Engineer: The target is a GvpL/GvpF family gas vesicle protein from Streptomyces: MTEVITYAYAVARDTDGVLEAELSGLPGVADAPVHLVHTRHCDDEVAAASPVPAQDFQEAALRTHLEDLDWLESVARAHHRVIEALAARTTVLPLRLATVVAA

The starting minibinder is: MKKKKKIYKAKLTYKDKNGKEFTFYFLFIYPDKSEEDSTLYRMAEMIALLMAKGEFELAKSLLEKMRKKFGVKWKLSIEKRGDNEYWIYIEEIQ

Predicted starting complex, target first:
Amino acid sequence: MTEVITYAYAVARDTDGVLEAELSGLPGVADAPVHLVHTRHCDDEVAAASPVPAQDFQEAALRTHLEDLDWLESVARAHHRVIEALAARTTVLPLRLATVVAA
Amino acid sequence: MKKKKKIYKAKLTYKDKNGKEFTFYFLFIYPDKSEEDSTLYRMAEMIALLMAKGEFELAKSLLEKMRKKFGVKWKLSIEKRGDNEYWIYIEEIQ
């Protein structure tokens, strides 16, 4: 197991505290679990994110993986799946594909 | 003329090796279609990002593969609108 980094899907409002349940069991990118991260600026503002292998999602590794359409499609479908789950409940600001936050 | 089309808009930011930021506005114009369009839109955003980063050959290769697998008929273009502002268009051609 190598280092993980954070793949971010979207920013959303979680005023009712129900978004975590909506994401339970939902597979994210690379079959990773999806969880919420609260921002420091607003109690009900959350980012939906997954831990992903740095060896696959760091900028240089992404360049290589992007030659593989099947890989890109799987990432896009998982990203969209998460956005759809959030949008069913709340206002969502989608982030672009392959938005990662390094440590 | 007026045809109902689904337009997806996105703002992409690229920072060069000197730390200078460039703003790219992405427009995807697609006939009114199912939610499959949303997945294709995400993939198109990645192609536009590659273009903004100067990865032209990879972007073209991915677009060609998408044409074969999904049957998309897309035109890809870039328009400079200011010193640090570029507009990237992916439009369906029929």

Analyst: All structures here are computed rather than measured, and each effect on binding is a judgement drawn from how the predicted interface scores.

Engineer: The first step puts arginine in place of the binder's Lys69, which lies against the target's Leu69 and forms salt bridges with its Asp70 and Glu73. What happens?

Analyst: The modelled interface deteriorates, and the start remains the working design. The variant cannot be placed with confidence. Arginine keeps the charge, so its broader tip may be the difficulty, at least in this version of the binder.

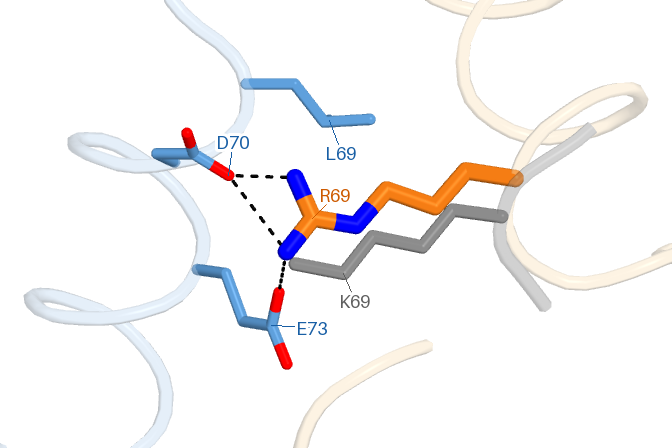
Arginine in place of binder Lys69, with the old side chain gray, the new one orange, and target Leu69, Asp70 and Glu73 blue. The close-ups each come from a single predicted structure, whose polar contacts are dashed; the description keeps to bonds found in a majority of the models.

Engineer: What about lysine in place of both Arg42 and Glu45 in the binder's first helix? Arg42 rests on target Leu97, while Glu45 grazes target Arg96 and Leu97.

Analyst: The pair scores far below the working design, with no dependable pose. Reversing a charge near target Arg96 could be unfavorable, but either edit might be responsible.

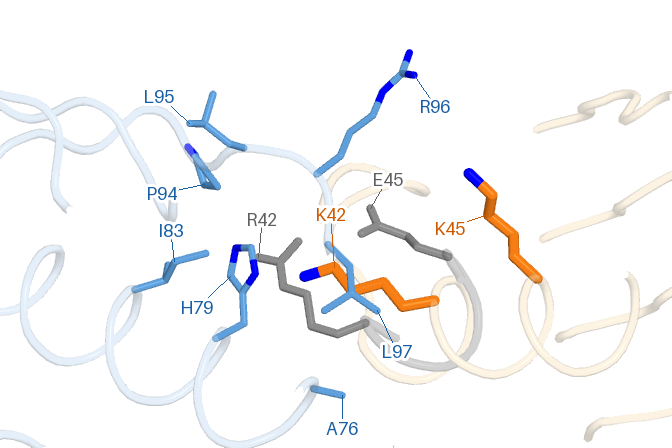
Lysines in place of binder Arg42 and Glu45, near target Arg96 and Leu97.

Engineer: In the binder's second helix, Leu58 meets target Leu66 and Glu67, and Phe70 meets target Glu73. Suppose we put phenylalanine in place of Leu58 and lysine in place of Phe70?

Analyst: The modelled interface deteriorates sharply, and the binder's position becomes uncertain. A rigid ring might crowd one site, or losing a ring might loosen the other.

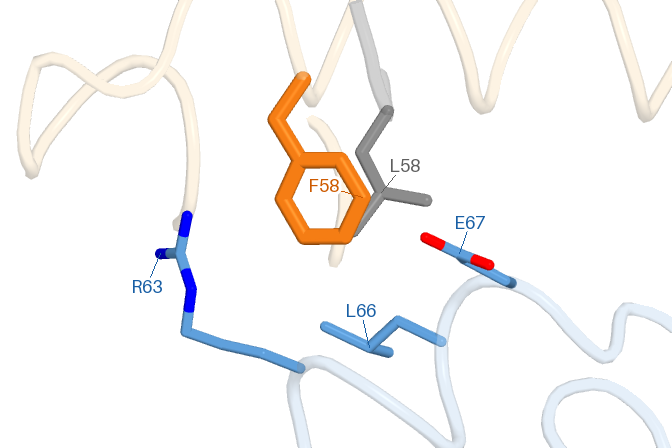
Phenylalanine in place of binder Leu58, beside target Arg63, Leu66 and Glu67.

Engineer: And glycine in place of the binder's Ser38, which sits against target His80 from the first helix?

Analyst: The modelled interface improves, so this becomes the working design. Gly38 only brushes His80. Glycine usually costs a helix some stability, but removing the side chain here may let the helix settle more comfortably against the target.

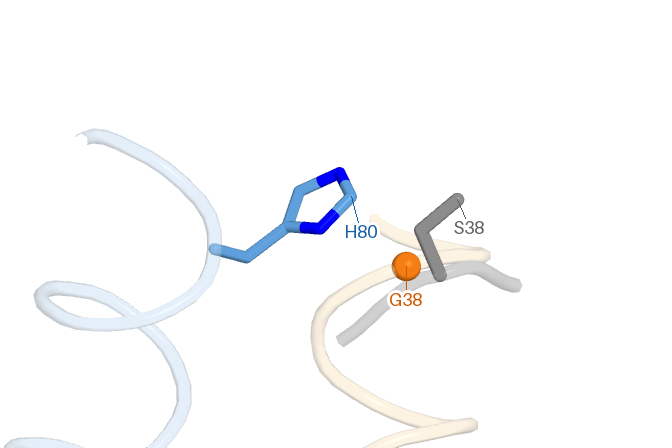
Glycine in place of binder Ser38, next to target His80.

Engineer: Next come isoleucine in place of Glu55 and leucine in place of Lys69. Glu55, in a binder loop, pairs with target Arg63, and Lys69 still pairs with target Asp70 and Glu73.

Analyst: That scores far below the working design and yields no reliable pose. Neither hydrocarbon side chain can form a salt bridge, a plausible cause, though the two losses cannot be separated.

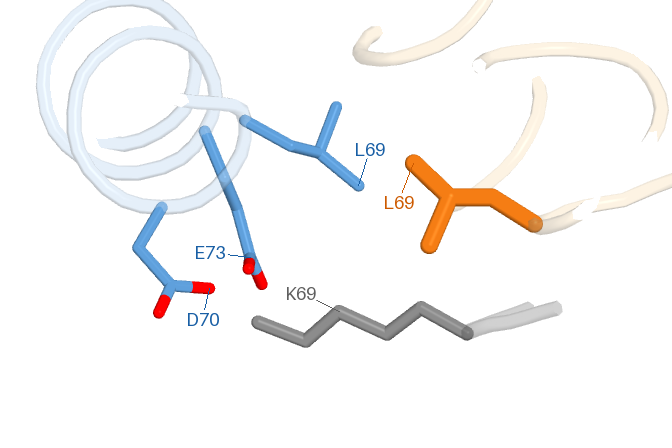
Leucine in place of binder Lys69, laid onto the earlier pose beside target Leu69, Asp70 and Glu73.

Engineer: How about glutamate in place of Leu12, with isoleucine in place of Arg42? Leu12, on the binder's first strand, touches target Arg96, and Arg42 now rests on target Ala76.

Analyst: The modelled interface holds about level, and neither edit is kept. Glu12 hardly reaches Arg96, while Ile42 nestles against target Ala76, His79, His80 and Leu97. Position 42 apparently can do without a positive charge, although the edits could be offsetting each other.

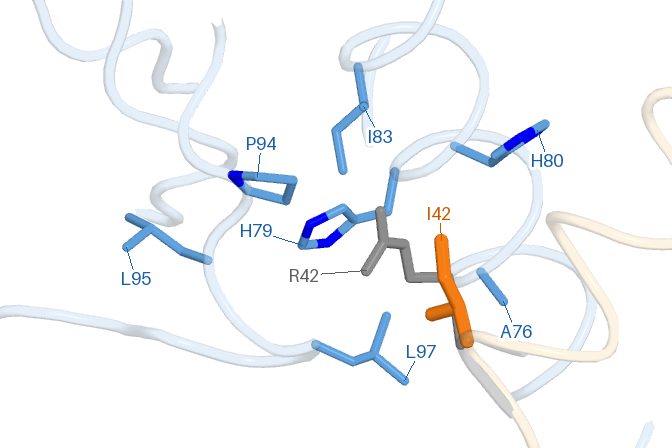
Isoleucine in place of binder Arg42, among target Ala76, His79, His80 and Leu97.

Engineer: The binder's Thr39, in the first helix, contacts target Ala76 and Arg77. What follows from aspartate in place of Thr39 and methionine in place of Arg42, which also touches Ala76?

Analyst: The score falls far below the working design's, without a trustworthy pose. Aspartate might look suited to Arg77, but partly burying its charge against Ala76 could be costly. Methionine's share is unknown.

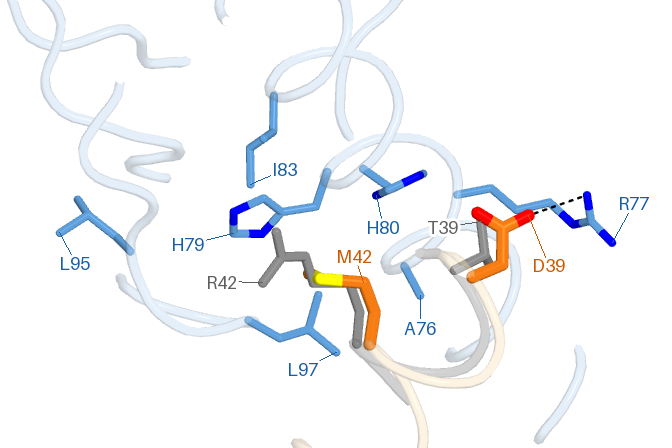
Aspartate in place of binder Thr39 and methionine in place of Arg42, near target Ala76, Arg77 and Leu97.

Engineer: Then what does asparagine in place of Thr39 do alone, at that same contact with target Ala76 and Arg77?

Analyst: The modelled interface deteriorates badly, and no convincing arrangement emerges. A single edit is enough here, suggesting that threonine's compact, branched shape fits in a way that a polar amide does not.

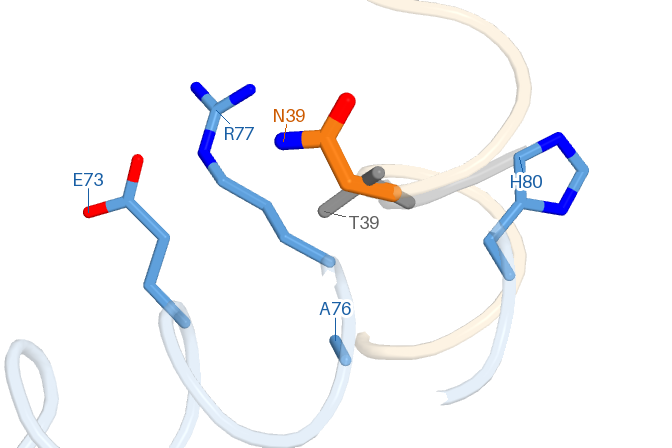
Asparagine in place of binder Thr39, near target Glu73, Ala76, Arg77 and His80.

Engineer: And proline in place of the binder's Arg42, opposite target Ala76?

Analyst: It scores far below the working design, with the placement unresolved. Proline lacks the backbone hydrogen needed for helical hydrogen bonding, so it probably distorts the first helix.

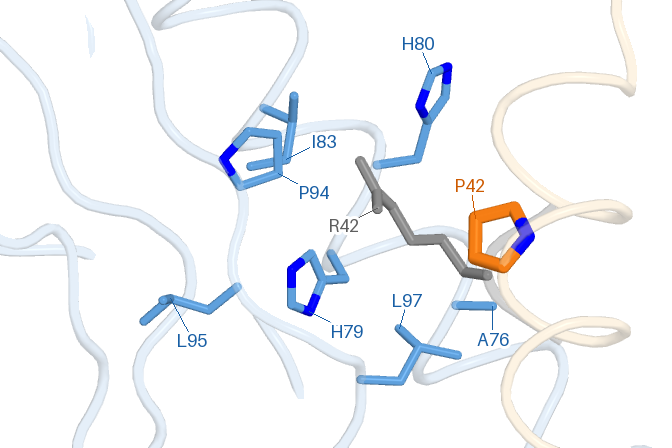
Proline in place of binder Arg42, near target Ala76, His79 and Leu97.

Engineer: Lys65, in the binder's second helix, hydrogen-bonds to the backbone of target Glu67 and leans on target Leu69. What about valine in place of Lys65?

Analyst: The modelled interface deteriorates severely, and the pose is uncertain. Valine's side chain cannot donate that hydrogen bond, and it is shorter and less suited to a helix. Any of these could matter.

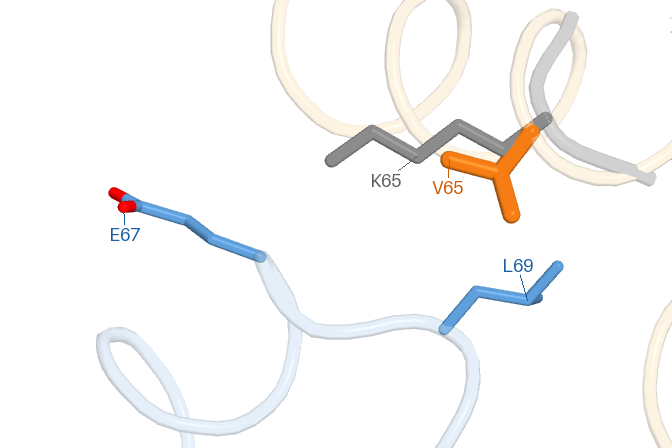
Valine in place of binder Lys65, laid onto the earlier pose beside target Glu67 and Leu69.

Engineer: What if leucine goes in place of the binder's Gly38, which just skims target His80?

Analyst: The variant scores far below the working design. Leu38 does press against His80, but binder Arg42 leaves target Ala76, and binder Glu35 approaches the like-charged target Glu84. The added bulk seems to shift the helix unfavorably.

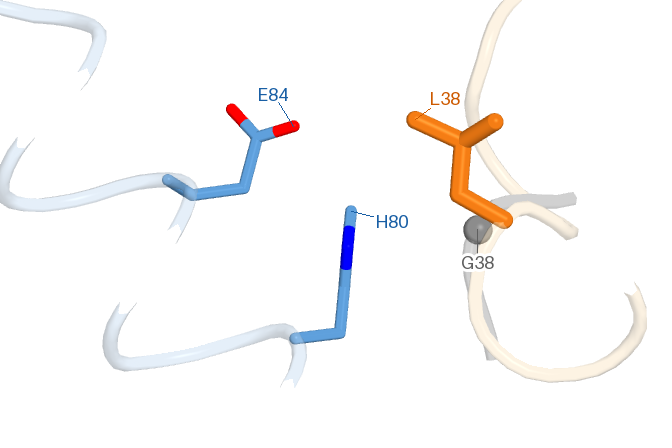
Leucine in place of binder Gly38, with target His80 and Glu84.

Engineer: Now take isoleucine in place of Thr39 and lysine in place of Leu58. The threonine touches target Ala76 and Arg77, and the leucine touches target Leu66 and Glu67.

Analyst: The modelled interface deteriorates. Ile39 trades Ala76 for target His80, and Lys58 gains a salt bridge with Glu67 but gives up Leu66. Binder Lys53 also loses its bridge to target Glu59. The new contacts apparently fail to repay the lost ones, though neither edit can be singled out.

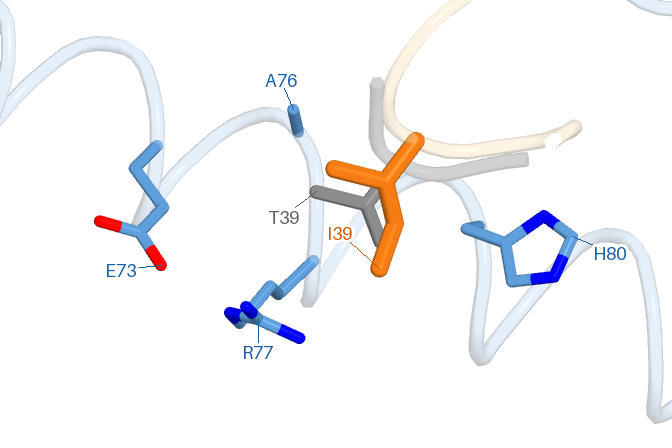
Isoleucine in place of binder Thr39, near target Ala76, Arg77 and His80.

Engineer: How does the binder fare with asparagine in place of Asp16 and isoleucine in place of Leu62? Asp16, on the first strand, has no consistent target contact. Leu62, in the second helix, touches target Leu66, Leu69 and Leu72.

Analyst: It scores above the working design, and both edits carry forward. Asn16 still has no regular partner, Ile62 keeps only Leu72, and binder Leu58 loses target Glu67. These contacts do not explain the gain, and neither edit can take the credit alone.

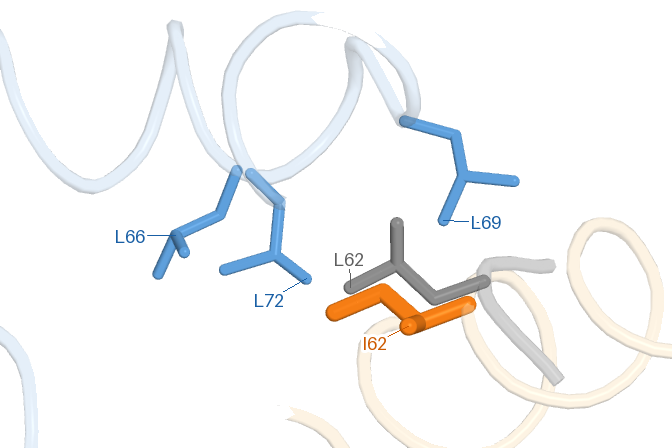
Isoleucine in place of binder Leu62, beside target Leu66, Leu69 and Leu72.

Engineer: What about serine in place of the binder's Glu35, a first-helix residue that lightly touches target His80?

Analyst: The score is essentially unchanged, so Glu35 stays. Ser35 makes no lasting contact. Neighboring binder Glu36 loses both a salt bridge with target Arg77 and an unfavorable approach to target Glu73, changes that may roughly cancel.

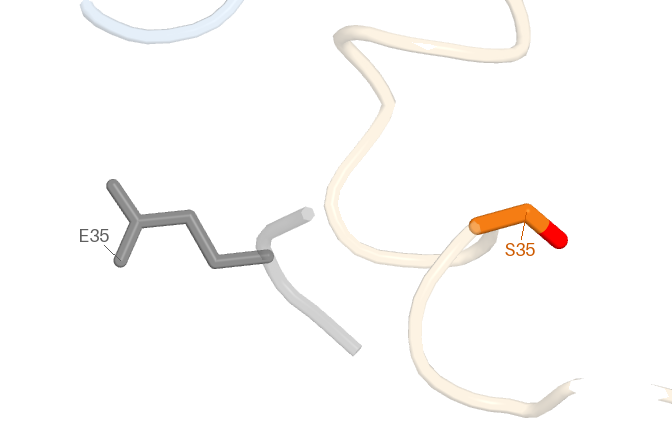
Serine in place of binder Glu35, with the old binder laid onto the new pose and no target residue close enough to draw.

Engineer: Suppose the binder has alanine in place of Gly38, at the edge of target His80, and methionine in place of Leu58, which rests on target Leu66?

Analyst: The modelled interface deteriorates greatly, leaving no credible pose. Both edits look mild. Crowding at position 38 would fit the serine and leucine results, but methionine could also disturb the fit against Leu66.

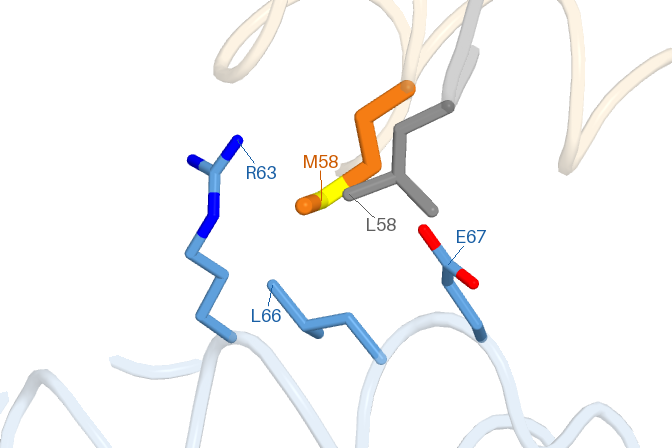
Methionine in place of binder Leu58, beside target Arg63, Leu66 and Glu67.

Engineer: And glutamine in place of the binder's Leu12, which by now has no persistent contact with the target?

Analyst: The modelled interface improves, and Gln12 joins the working design. It only grazes target Arg96, but binder Tyr14 now lies against that arginine. Binder Glu35 meets target Arg77 and forms a salt bridge with target Arg81, while binder Glu36 moves off target Glu73 and Arg77. The benefit is probably indirect, through this rearrangement.

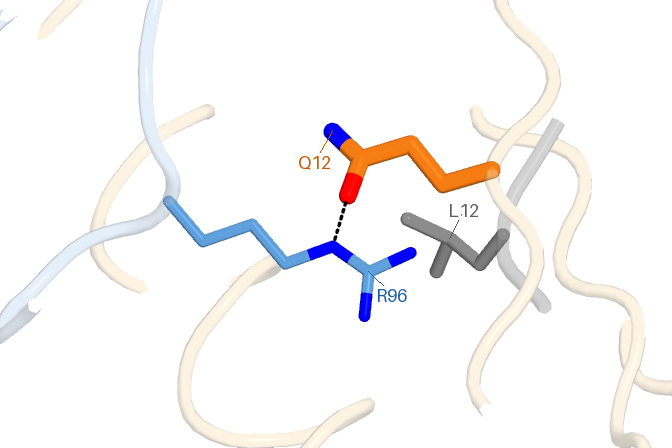
Glutamine in place of binder Leu12, near target Arg96, with the old binder laid onto the new pose.

Engineer: In this background, what does leucine in place of Gly38 do? The glycine still has only a glancing contact with target His80.

Analyst: Once again it scores far below the working design. Leu38 contacts His80, but binder Glu35 loses its bridge to target Arg81, and binder Ile62 slips from target Leu72 to Leu66. Bulk here appears to disturb both helices' contacts.

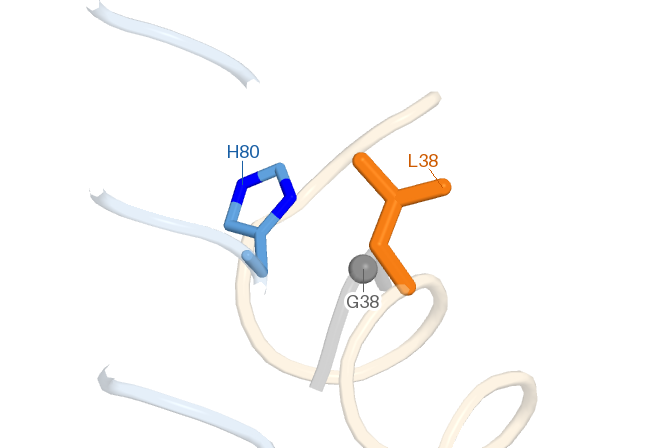
Leucine in place of binder Gly38, beside target His80.

Engineer: The binder's Met66, in the second helix, lies against target Leu69. What about tryptophan in place of Met66?

Analyst: The modelled interface deteriorates steeply. Despite its size, Trp66 scarcely touches Leu69, and binder Ile62 again swaps target Leu72 for Leu66. The rigid rings probably cannot follow a surface that flexible methionine accommodates.

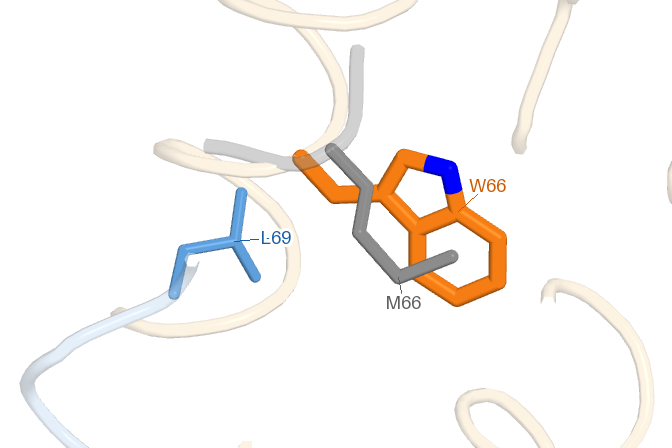
Tryptophan in place of binder Met66, beside target Leu69.

Engineer: What happens with arginine in place of the binder's Lys69 now? The lysine still touches target Leu69 and bridges to target Asp70 and Glu73.

Analyst: It scores about level with the working design, and lysine stays. Arg69 preserves all those contacts. The earlier penalty therefore seems to depend on the surrounding design, rather than on arginine being inherently unsuitable.

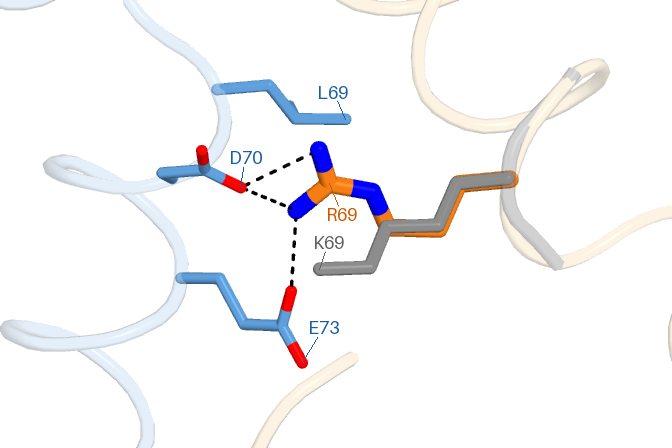
Arginine in place of binder Lys69, with target Leu69, Asp70 and Glu73.

Engineer: Which design comes out best overall?

Analyst: The one with glutamine in place of Leu12, asparagine in place of Asp16, glycine in place of Ser38 and isoleucine in place of Leu62. It scores far above the start, with a confidently predicted interface: MKKKKKIYKAKQTYKNKNGKEFTFYFLFIYPDKSEEDGTLYRMAEMIALLMAKGEFELAKSILEKMRKKFGVKWKLSIEKRGDNEYWIYIEEIQ

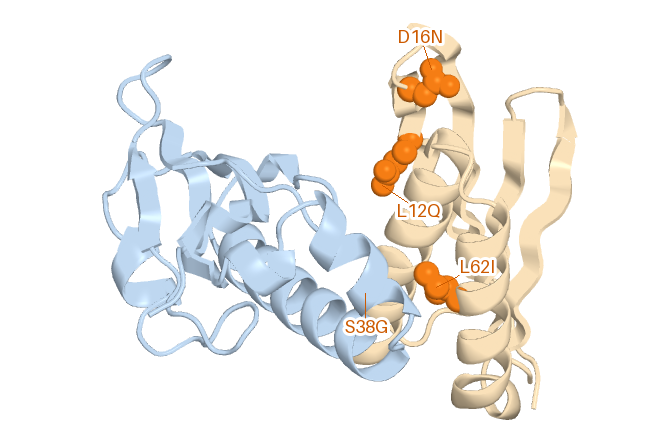
The final complex, with the target pale blue, the binder pale orange and the side chains that differ from the start as orange spheres.

Engineer: So what does this target want from a binder?

Analyst: The predictions favor two helices laying hydrophobic side chains across target Leu66, Leu69, Leu72 and Leu97. The binder supplies Met43, Met46, Leu50, Leu58, Ile62 and Met66, though several of these go untested. Its Thr39 and Arg42 cover target Ala76, and its Tyr14 lies against target Arg96.

Around that patch, they favor complementary charges: binder Glu35 with target Arg81, binder Lys53 with target Glu59, binder Glu55 with target Arg63, and lysine or arginine at binder position 69 with target Asp70 and Glu73. Binder Glu45 and Lys65 hydrogen-bond to the backbone of target Leu97 and Glu67, respectively.

They also favor glycine at binder position 38, leaving room for target His80, and glutamine over leucine at position 12. The binder edits to avoid are bulk at 38, asparagine at 39, proline at 42, valine at 65 and tryptophan at 66. In these models, a larger side chain or an added contact is no guarantee of a better fit.